# Editing a nanobody against a Vibrio MntA antitoxin

The target is an MntA family adenylyltransferase antitoxin from a Vibrio type VII toxin-antitoxin system.

Target sequence: MKSEVLVQALNEVISSDSIVLSYLFGSFATGRNHHKSDIDIAFLPVSPMSDIQVWEFKQSLAQRLRCEVDLVNLMSCNTVLRMQIVNEGKRLVGNGFDFDKFEVETYRMYQDLQMSRAENIKAFKSRWESNADSKIER

Starting nanobody, numbered sequentially along the chain: QVQLVESGGGLVQPGGSLRLSCAASGFTFSDYFMNWYRQVPGQGLEWVTSINSDGSALYADSVKGRFTVSRDNPKSTVSLQMNSLKPEDTGVYYCMATKPGFNSDEHWGQGTQVTVSS

Backbone model:
């Protein structure tokens, strides 16, 4: 599937005023070794979309592309997946400034997640060491 | 010019069935998603189901397995088969049409009353 076809389908299905940016990602973007023809598309909406709106978007894309489409809403997806899409995805619809801003924000969110995990590991080790000391002292 | 007219509402006992119909005119029916909403007494408007031009459908959890939506594109009609009706299904049921790609292109019917009561 050529990127031009995907961009055209996106522009036909949803107003440019409704989507900030989008990426192609997943197996279709990275390789040919697959048993089905799902197209993985991530998008950042201008405002929150209901499950019905996302379903309509997915249905309209699938119909135009004649291919099953999986959609990821970047506004609500988890940080690890968001970071993966930023690193591995191909930019589709959006301007350079919006992509750059989104990617900087994603890197910051990922750094915050990594710091929170480090704090949790530190707290666990301190509790474990306190328990070991208590047993020794009796 | 654009018209959506619901019919088939009425009074039914719990466990009963009804079939609602919505006749559309004034637009290219096959270009639109068709939707059913309901206004439950004392509550806001609640989405029930949606159907694409190819027949693919999505249902609210509260009606899955009991309600079936279908459409007849040549006749410009959408239908809602409601089985195993409960008192909480009571409300005014609206047909609504949306065109893909734009949030502001909505057309609403006038509604039909469904009452589930012994």
């Amino acid at each position: 599937m050529k990127s031009e076809v995907l961009v055209q389908a996106l522009n036909e299905v949803i107003s440019s005023d409704s989507i900030v940016l989008s990426y192609l990602f997943g197996s279709f973007a990275t390789g040919r070794n697959h048993h089905k023809s799902d197209i993985d598309i991530a998008f950042l909406p201008v405002s929150p979309m209901s499950d019905i709106q996302v379903w309509e978007f997915k249905q309209s894309l699938a119909q135009r592309l004649r291919c099953e489409v999986d959609l990821v809403n970047l506004m609500s997806c988890n940080t690890v997946l968001r970071m993966q899409i930023v690193n591995e995805g191909k930019r589709l619809v959006g301007n350079g400034f919006d992509f750059d801003k989104f990617e900087v924000e994603t890197y910051r969110m990922y750094q915050d997640l990594q710091m929170s995990r480090a704090e949790n590991i530190k707290a666990f080790k301190s509790r474990w060491e306190s328990n070991a000391d208590s047993k020794i002292e009796r | 010019q654009v018209q959506l007219v619901e019919s088939g509402g009425g009074l039914v006992q719990p466990g009963g069935s009804l079939r609602l119909s919505c006749a559309a005119s004034g637009f290219t029916f096959s270009d639109y998603f068709m939707n059913w909403y309901r206004q439950v007494p004392g509550q806001g408007l609640e989405w029930v189901t949606s159907i694409n031009s190819d027949g693919s459908a999505l249902y609210a959890d509260s009606v899955k397995g009991r309600f079936t939506v279908s459409r007849d594109n040549p006749k410009s009609t959408v239908s809602l088969q409601m089985n195993s009706l409960k008192p909480e299904d009571t409300g005014v049921y609206y047909c609504m049409a949306t065109k893909p790609g734009f949030n502001s292109d909505e057309h609403w019917g006038q509604g039909t009353q469904v009452t589930v009561s012994s």

All structures and binding outcomes here are computed predictions, and none comes from an experiment.

## Trial 1: N52A, T98R, P100A

Binder N52 in CDR2 hydrogen-bonds to target Q59. In CDR3, T98 hydrogen-bonds to target E56 and P100 grazes target V13 and S60. The predicted effect of these edits on binding is favorable, and they become the working design.

A52 packs against target W55 and Q59, R98 forms a salt bridge with target E56, and A100 rests on that same glutamate. Binder F102 picks up target S18 and M49. The charge pair is an attractive explanation, though any of the three could contribute.

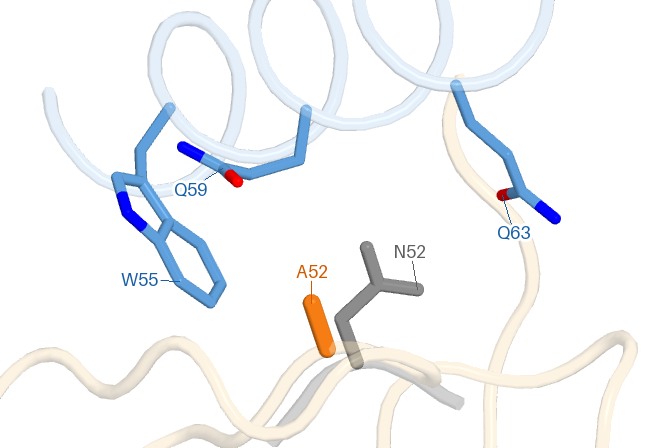
N52A beside target W55, Q59 and Q63, with the old side chain gray, the new one orange and target residues blue. These views use one predicted model apiece and draw its polar contacts as dashes; the text counts only contacts that most of the models share.

## Trial 2: F33D, I51V, A57L, G101A

Binder F33 in CDR1 lies against target W55, E56 and Q59. I51 and A57 in CDR2 brush target W55, and G101 in CDR3 brushes target I14, Q53 and E56. Under this variant, the modelled interaction is strongly disfavored.

No reliable pose emerges. I suspect F33D, which removes an aromatic surface and puts a negative charge near target E56.

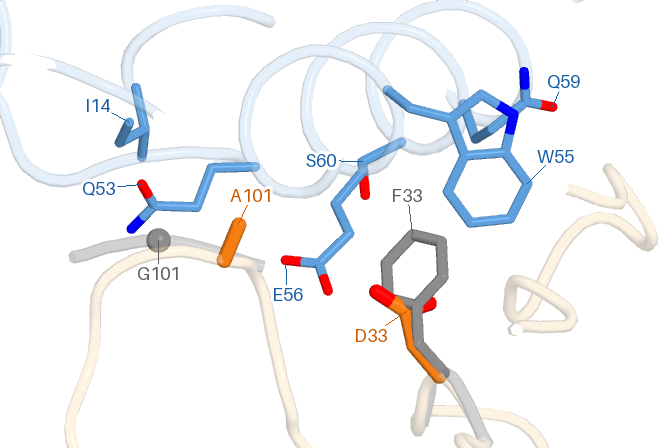
F33D and G101A on the earlier pose, near target I14, W55, E56 and Q59.

## Trial 3: F33Y, A52N, R98H, A100N

Binder F33 and A52 share target W55 and Q59, while F33, R98 and A100 all meet target E56. The short version: likely much worse binding.

The model cannot place this binder with confidence. Histidine is shorter than arginine and mostly neutral, so it probably cannot sustain the salt bridge. A52N merely restores the starting residue.

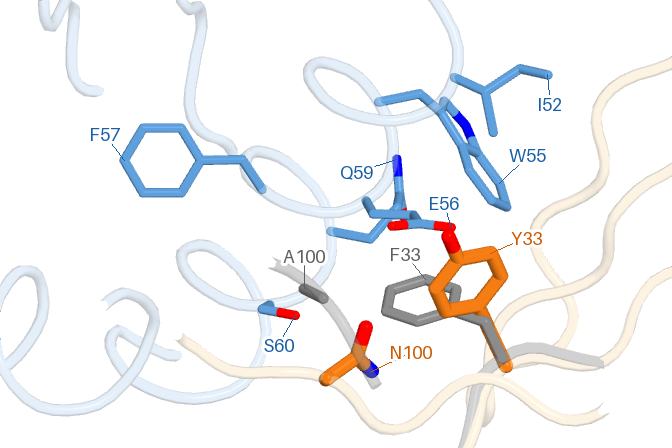
F33Y and A100N on the earlier pose, near target W55, E56 and Q59.

## Trial 4: F33L, S50W, D54K, L58G

Binder F33 and the CDR2 residues S50 and L58 all lean on target W55, whereas D54 has no steady partner. With these edits, the complex is expected to form far less readily.

The docking becomes uncertain. Three contacts with one indole change together: tryptophan may crowd it, while the leucine and glycine offer it less surface.

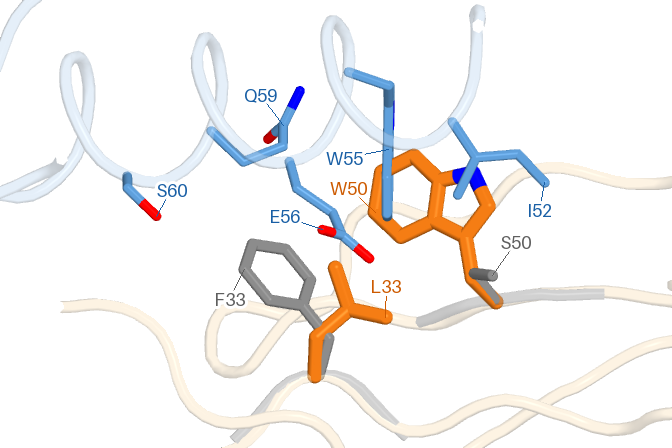
F33L and S50W on the earlier pose, near target I52, W55 and E56.

## Trial 5: L58F, R98N, A100L

Binder L58 touches target W55, and R98 and A100 engage target E56. The predicted effect on binding is severely detrimental.

There is no trustworthy pose to inspect. Asparagine gives up both the charge and the reach of arginine, and the two larger side chains may also fit poorly.

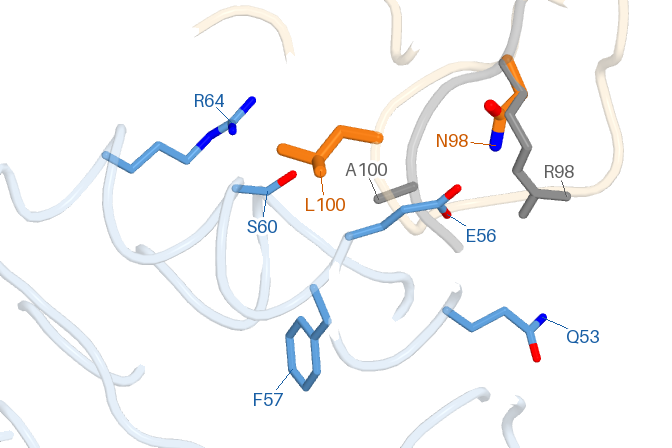
A100L and R98N on the earlier pose, near target Q53, E56 and S60.

## Trial 6: F33H, S53T, L58F

Binder F33 and L58 pack against target W55, and S53 in CDR2 hydrogen-bonds to target Q63. In this variant, the computed interaction is heavily disfavored.

The binder finds no convincing placement even with R98 retained, which suggests the arginine alone is insufficient. Histidine's polarity or the extra bulk at 58 could spoil the packing.

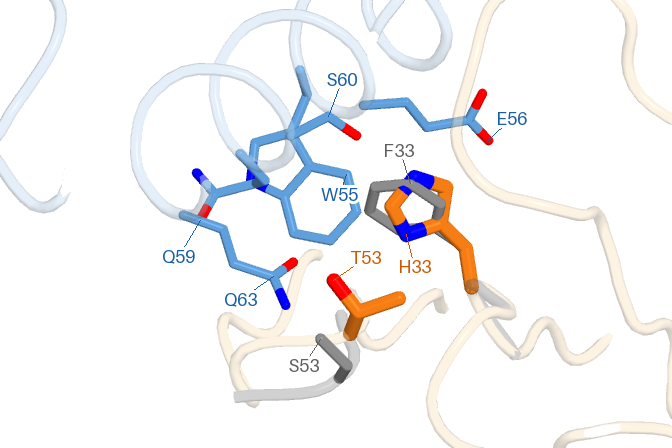
F33H and S53T on the earlier pose, near target W55, Q59 and Q63.

## Trial 7: A57T, A100P, N103G, S104G

Binder A57 skims target W55 and A100 sits against target E56. N103 and S104 in CDR3 have no lasting contacts. In short, binding is likely about the same, so the working design stays.

The pose shifts, leaving T57 and P100 with slight contacts and the glycines with none. Binder F102 leaves target S18 and M49, packs on S15, and makes backbone hydrogen bonds with target E12 and V13. These exchanges may roughly cancel.

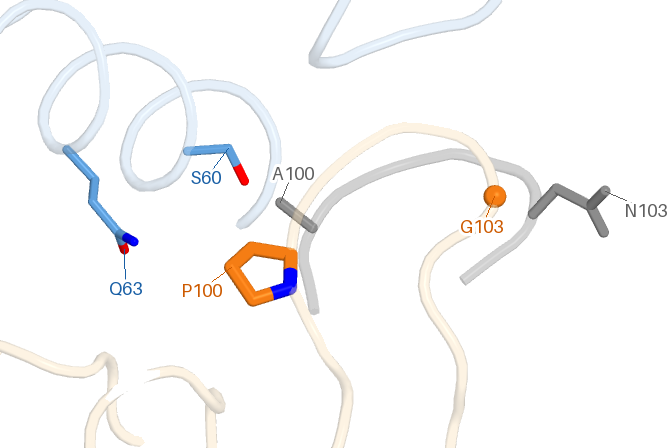
A100P and N103G near target S60 and Q63, with the old binder laid onto the new pose.

## Trial 8: S50P, A57V, F102M

Binder S50 packs against target W55, A57 grazes it, and F102 in CDR3 contacts target S18, P45 and M49. The edited complex is predicted to form about as readily, and nothing is carried forward.

In a shifted pose, P50 touches target I52 and W55 while V57 stays peripheral. M102 lies among target V13, I14, Q53, E56 and F57, with a backbone hydrogen bond to V13. Binder G101 gains a bond to target S60, but A100 loses target E56. The loop seems to have several comparable resting places.

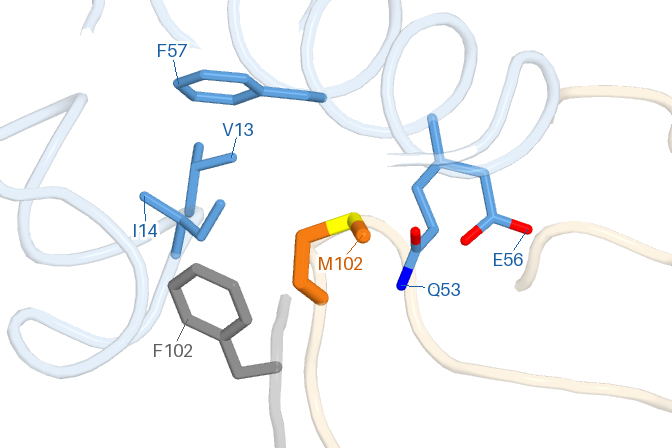
F102M among target V13, I14, Q53, E56 and F57, with the old binder laid onto the new pose.

## Trial 9: L58I, A100R, F102I

Binder L58 meets target W55, A100 meets target E56, and F102 meets target S18, P45 and M49. The predicted effect on binding is roughly neutral, so the working design stands.

The pose moves again. I58 keeps target W55, as suits a similarly sized aliphatic residue. R100 lies along target S60 and hydrogen-bonds to Q63, and I102 settles on target E12, I14 and S15. These contacts apparently only replace those surrendered.

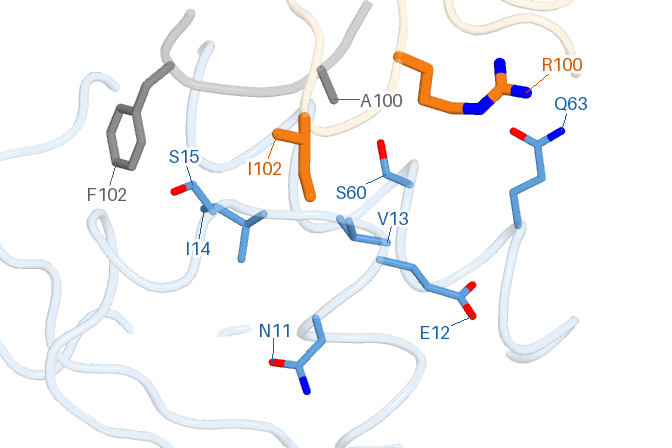
F102I and A100R near target E12, I14, S15, S60 and Q63, with the old binder laid onto the new pose.

## Trial 10: A57S, R98Y, F102L

Binder A57 lightly touches target W55, R98 pairs with target E56, and F102 packs against target S18, P45 and M49. Under these edits, the modelled interaction is sharply disfavored.

No dependable pose results. Since position 102 has accepted other aliphatic residues, the likelier cause is a bulky, uncharged tyrosine replacing the salt bridge.

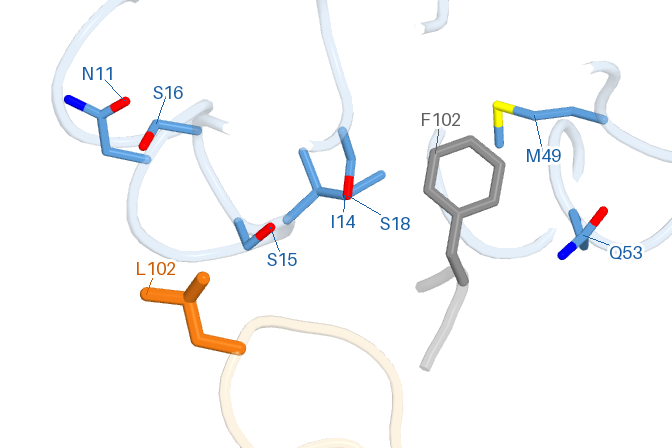
F102L on the earlier pose, near target I14, S15, S18 and M49.

## Trial 11: I51V, S53M, D54L, A57T

All four are in binder CDR2. I51 and A57 brush target W55, S53 hydrogen-bonds to target Q63, and D54 has no consistent contact. The short version: likely better binding, and this becomes the working design.

M53 now packs against target Q63, while V51, L54 and T57 contribute little direct contact. As the pose shifts, binder F102 trades target S18 and M49 for S15 and a backbone hydrogen bond with E12, and binder A100 leaves target E56. Methionine lying along the glutamine may help, as may removing a negative charge near an acidic patch.

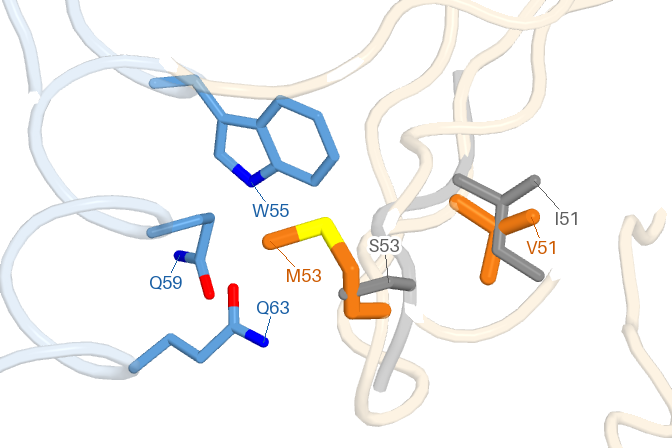
S53M and I51V beside target W55, Q59 and Q63.

## Trial 12: F33Y, A52Y, R98N

Binder F33 and A52 both contact target W55 and Q59, and R98 pairs with target E56. With these edits, the complex is expected to form much less readily.

The model settles on no clear pose. Two tyrosines may overcrowd the same stretch of helix just as the charge pair disappears.

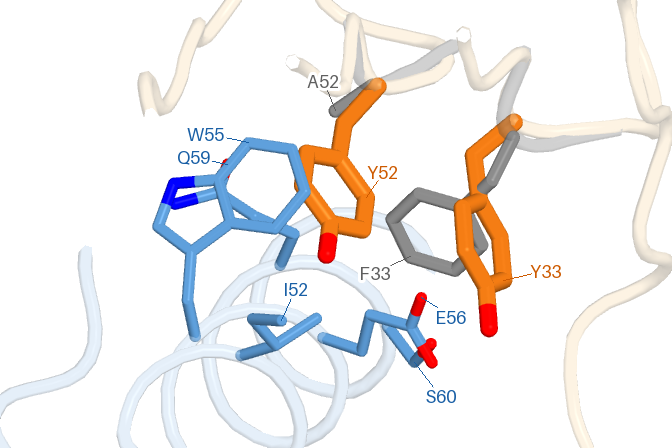
F33Y and A52Y on the earlier pose, near target W55, E56 and Q59.

## Trial 13: S30G, F33M, S50E, R98K

Binder S30 in CDR1 grazes target Q63, F33 and S50 pack against target W55, and R98 pairs with target E56. The computed effect on binding is strongly detrimental.

The placement is unreliable. Lysine keeps the charge, but methionine lacks a flat ring and glutamate could be costly to bury against the indole, so this says little about lysine itself.

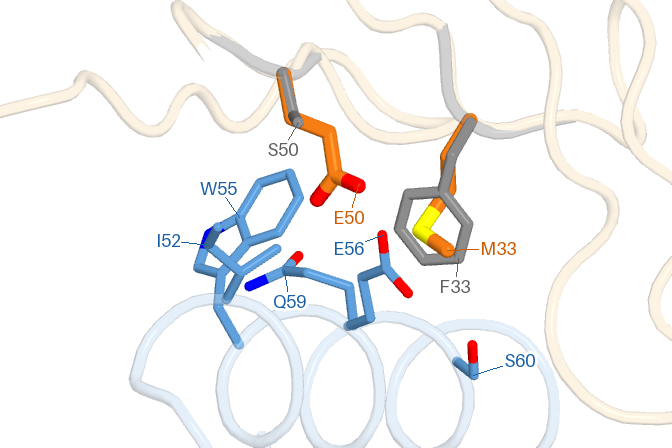
F33M and S50E on the earlier pose, near target I52, W55 and E56.

## Trial 14: N35L, G101A, S104G

Binder N35 in CDR1 just reaches target E56, G101 skims target E12, V13 and R64, and S104 has no steady partner. Under this variant, the predicted interaction is favored, and it becomes the working design.

The edited residues' own contacts are unchanged and do not explain the gain. Elsewhere, binder S56 gains a hydrogen bond to target Q59, and the binder A100 backbone gains one to target R64. Perhaps the loops sit better. Evidently G101A, also present in trial 2, can be accommodated.

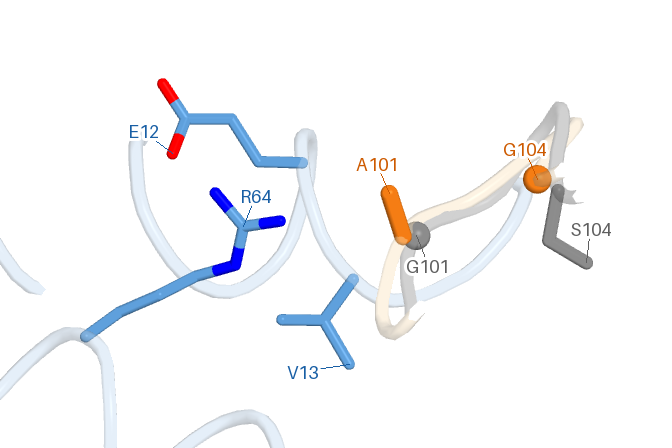
G101A and S104G near target E12, V13 and R64.

## Trial 15: L35Y, A100Q, F102L

Binder L35 grazes target E56, and the A100 backbone bonds to target R64. F102 makes backbone hydrogen bonds with target E12 and V13 and packs against I14 and S15. In short, binding is likely far worse.

Y35 packs on and hydrogen-bonds to target E56, and binder A101 touches it too. But Q100 only skims target E12 and V13, and L102 moves to target I14, M49 and Q53. The backbone bonds at 100 and 102 are gone, as is the bond from binder S56 to target Q59. Those losses probably outweigh the gains.

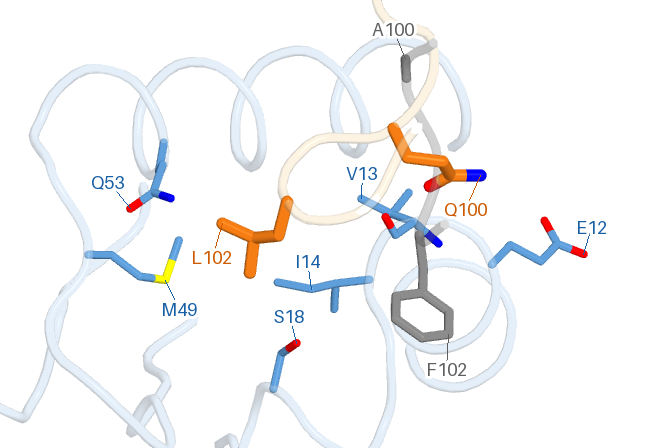
F102L and A100Q near target E12, V13, I14, M49 and Q53, with the old binder laid onto the new pose.

## Trial 16: S50R, T57S, L58S

Binder S50 packs against target W55, T57 brushes it, and L58 covers target I52 and W55. The edited complex is predicted to form far less readily.

No credible pose remains. A long charged residue at 50 and a small polar one at 58 probably both suit this hydrophobic patch badly.

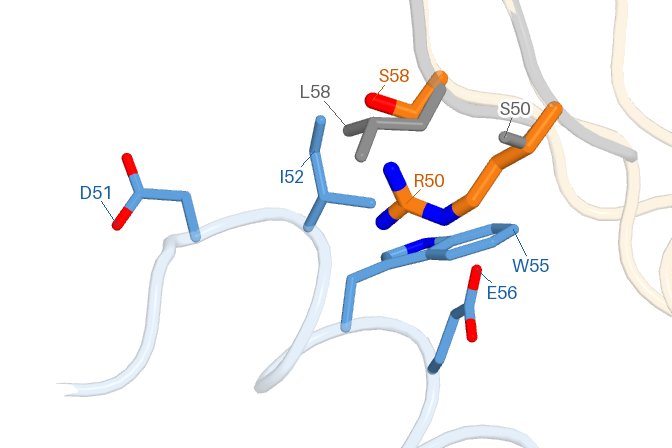
S50R and L58S on the earlier pose, near target I52, W55 and E56.

## What the target wants

The best design comes from trial 14 and carries N35L, I51V, N52A, S53M, D54L, A57T, T98R, P100A, G101A and S104G. It is predicted to bind far better than the start, with moderate confidence in the interface.

Final sequence: QVQLVESGGGLVQPGGSLRLSCAASGFTFSDYFMLWYRQVPGQGLEWVTSVAMLGSTLYADSVKGRFTVSRDNPKSTVSLQMNSLKPEDTGVYYCMARKAAFNGDEHWGQGTQVTVSS

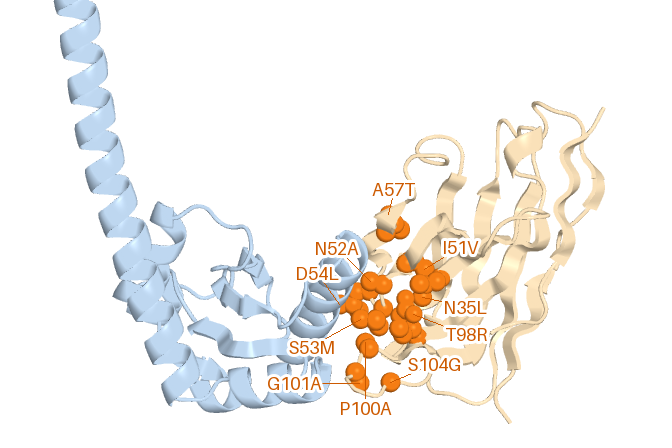
The final complex, target pale blue and binder pale orange, with side chains changed from the start as orange spheres.

The predictions favor close packing around I52, W55 and Q59 on the target helix. On the binder, that means phenylalanine at 33, compact residues at 50 and 52, leucine or isoleucine at 58, and framework W47 against target I52. They also favor arginine at 98 opposite target E56.

At the edges, the favored arrangement has binder M53 and the S30 backbone on target Q63, binder S56 bonded to target Q59, and the binder A100 backbone bonded to target R64. Binder F102 forms backbone bonds with target E12 and V13 while packing against I14 and S15, though methionine and isoleucine are tolerated there in other poses.

The predictions argue against replacing binder F33 or R98, putting bulk or charge at 50, and making 58 tiny, polar or aromatic. Every such variant loses a reliable pose, but each carries several edits, so these are patterns and no single substitution is isolated.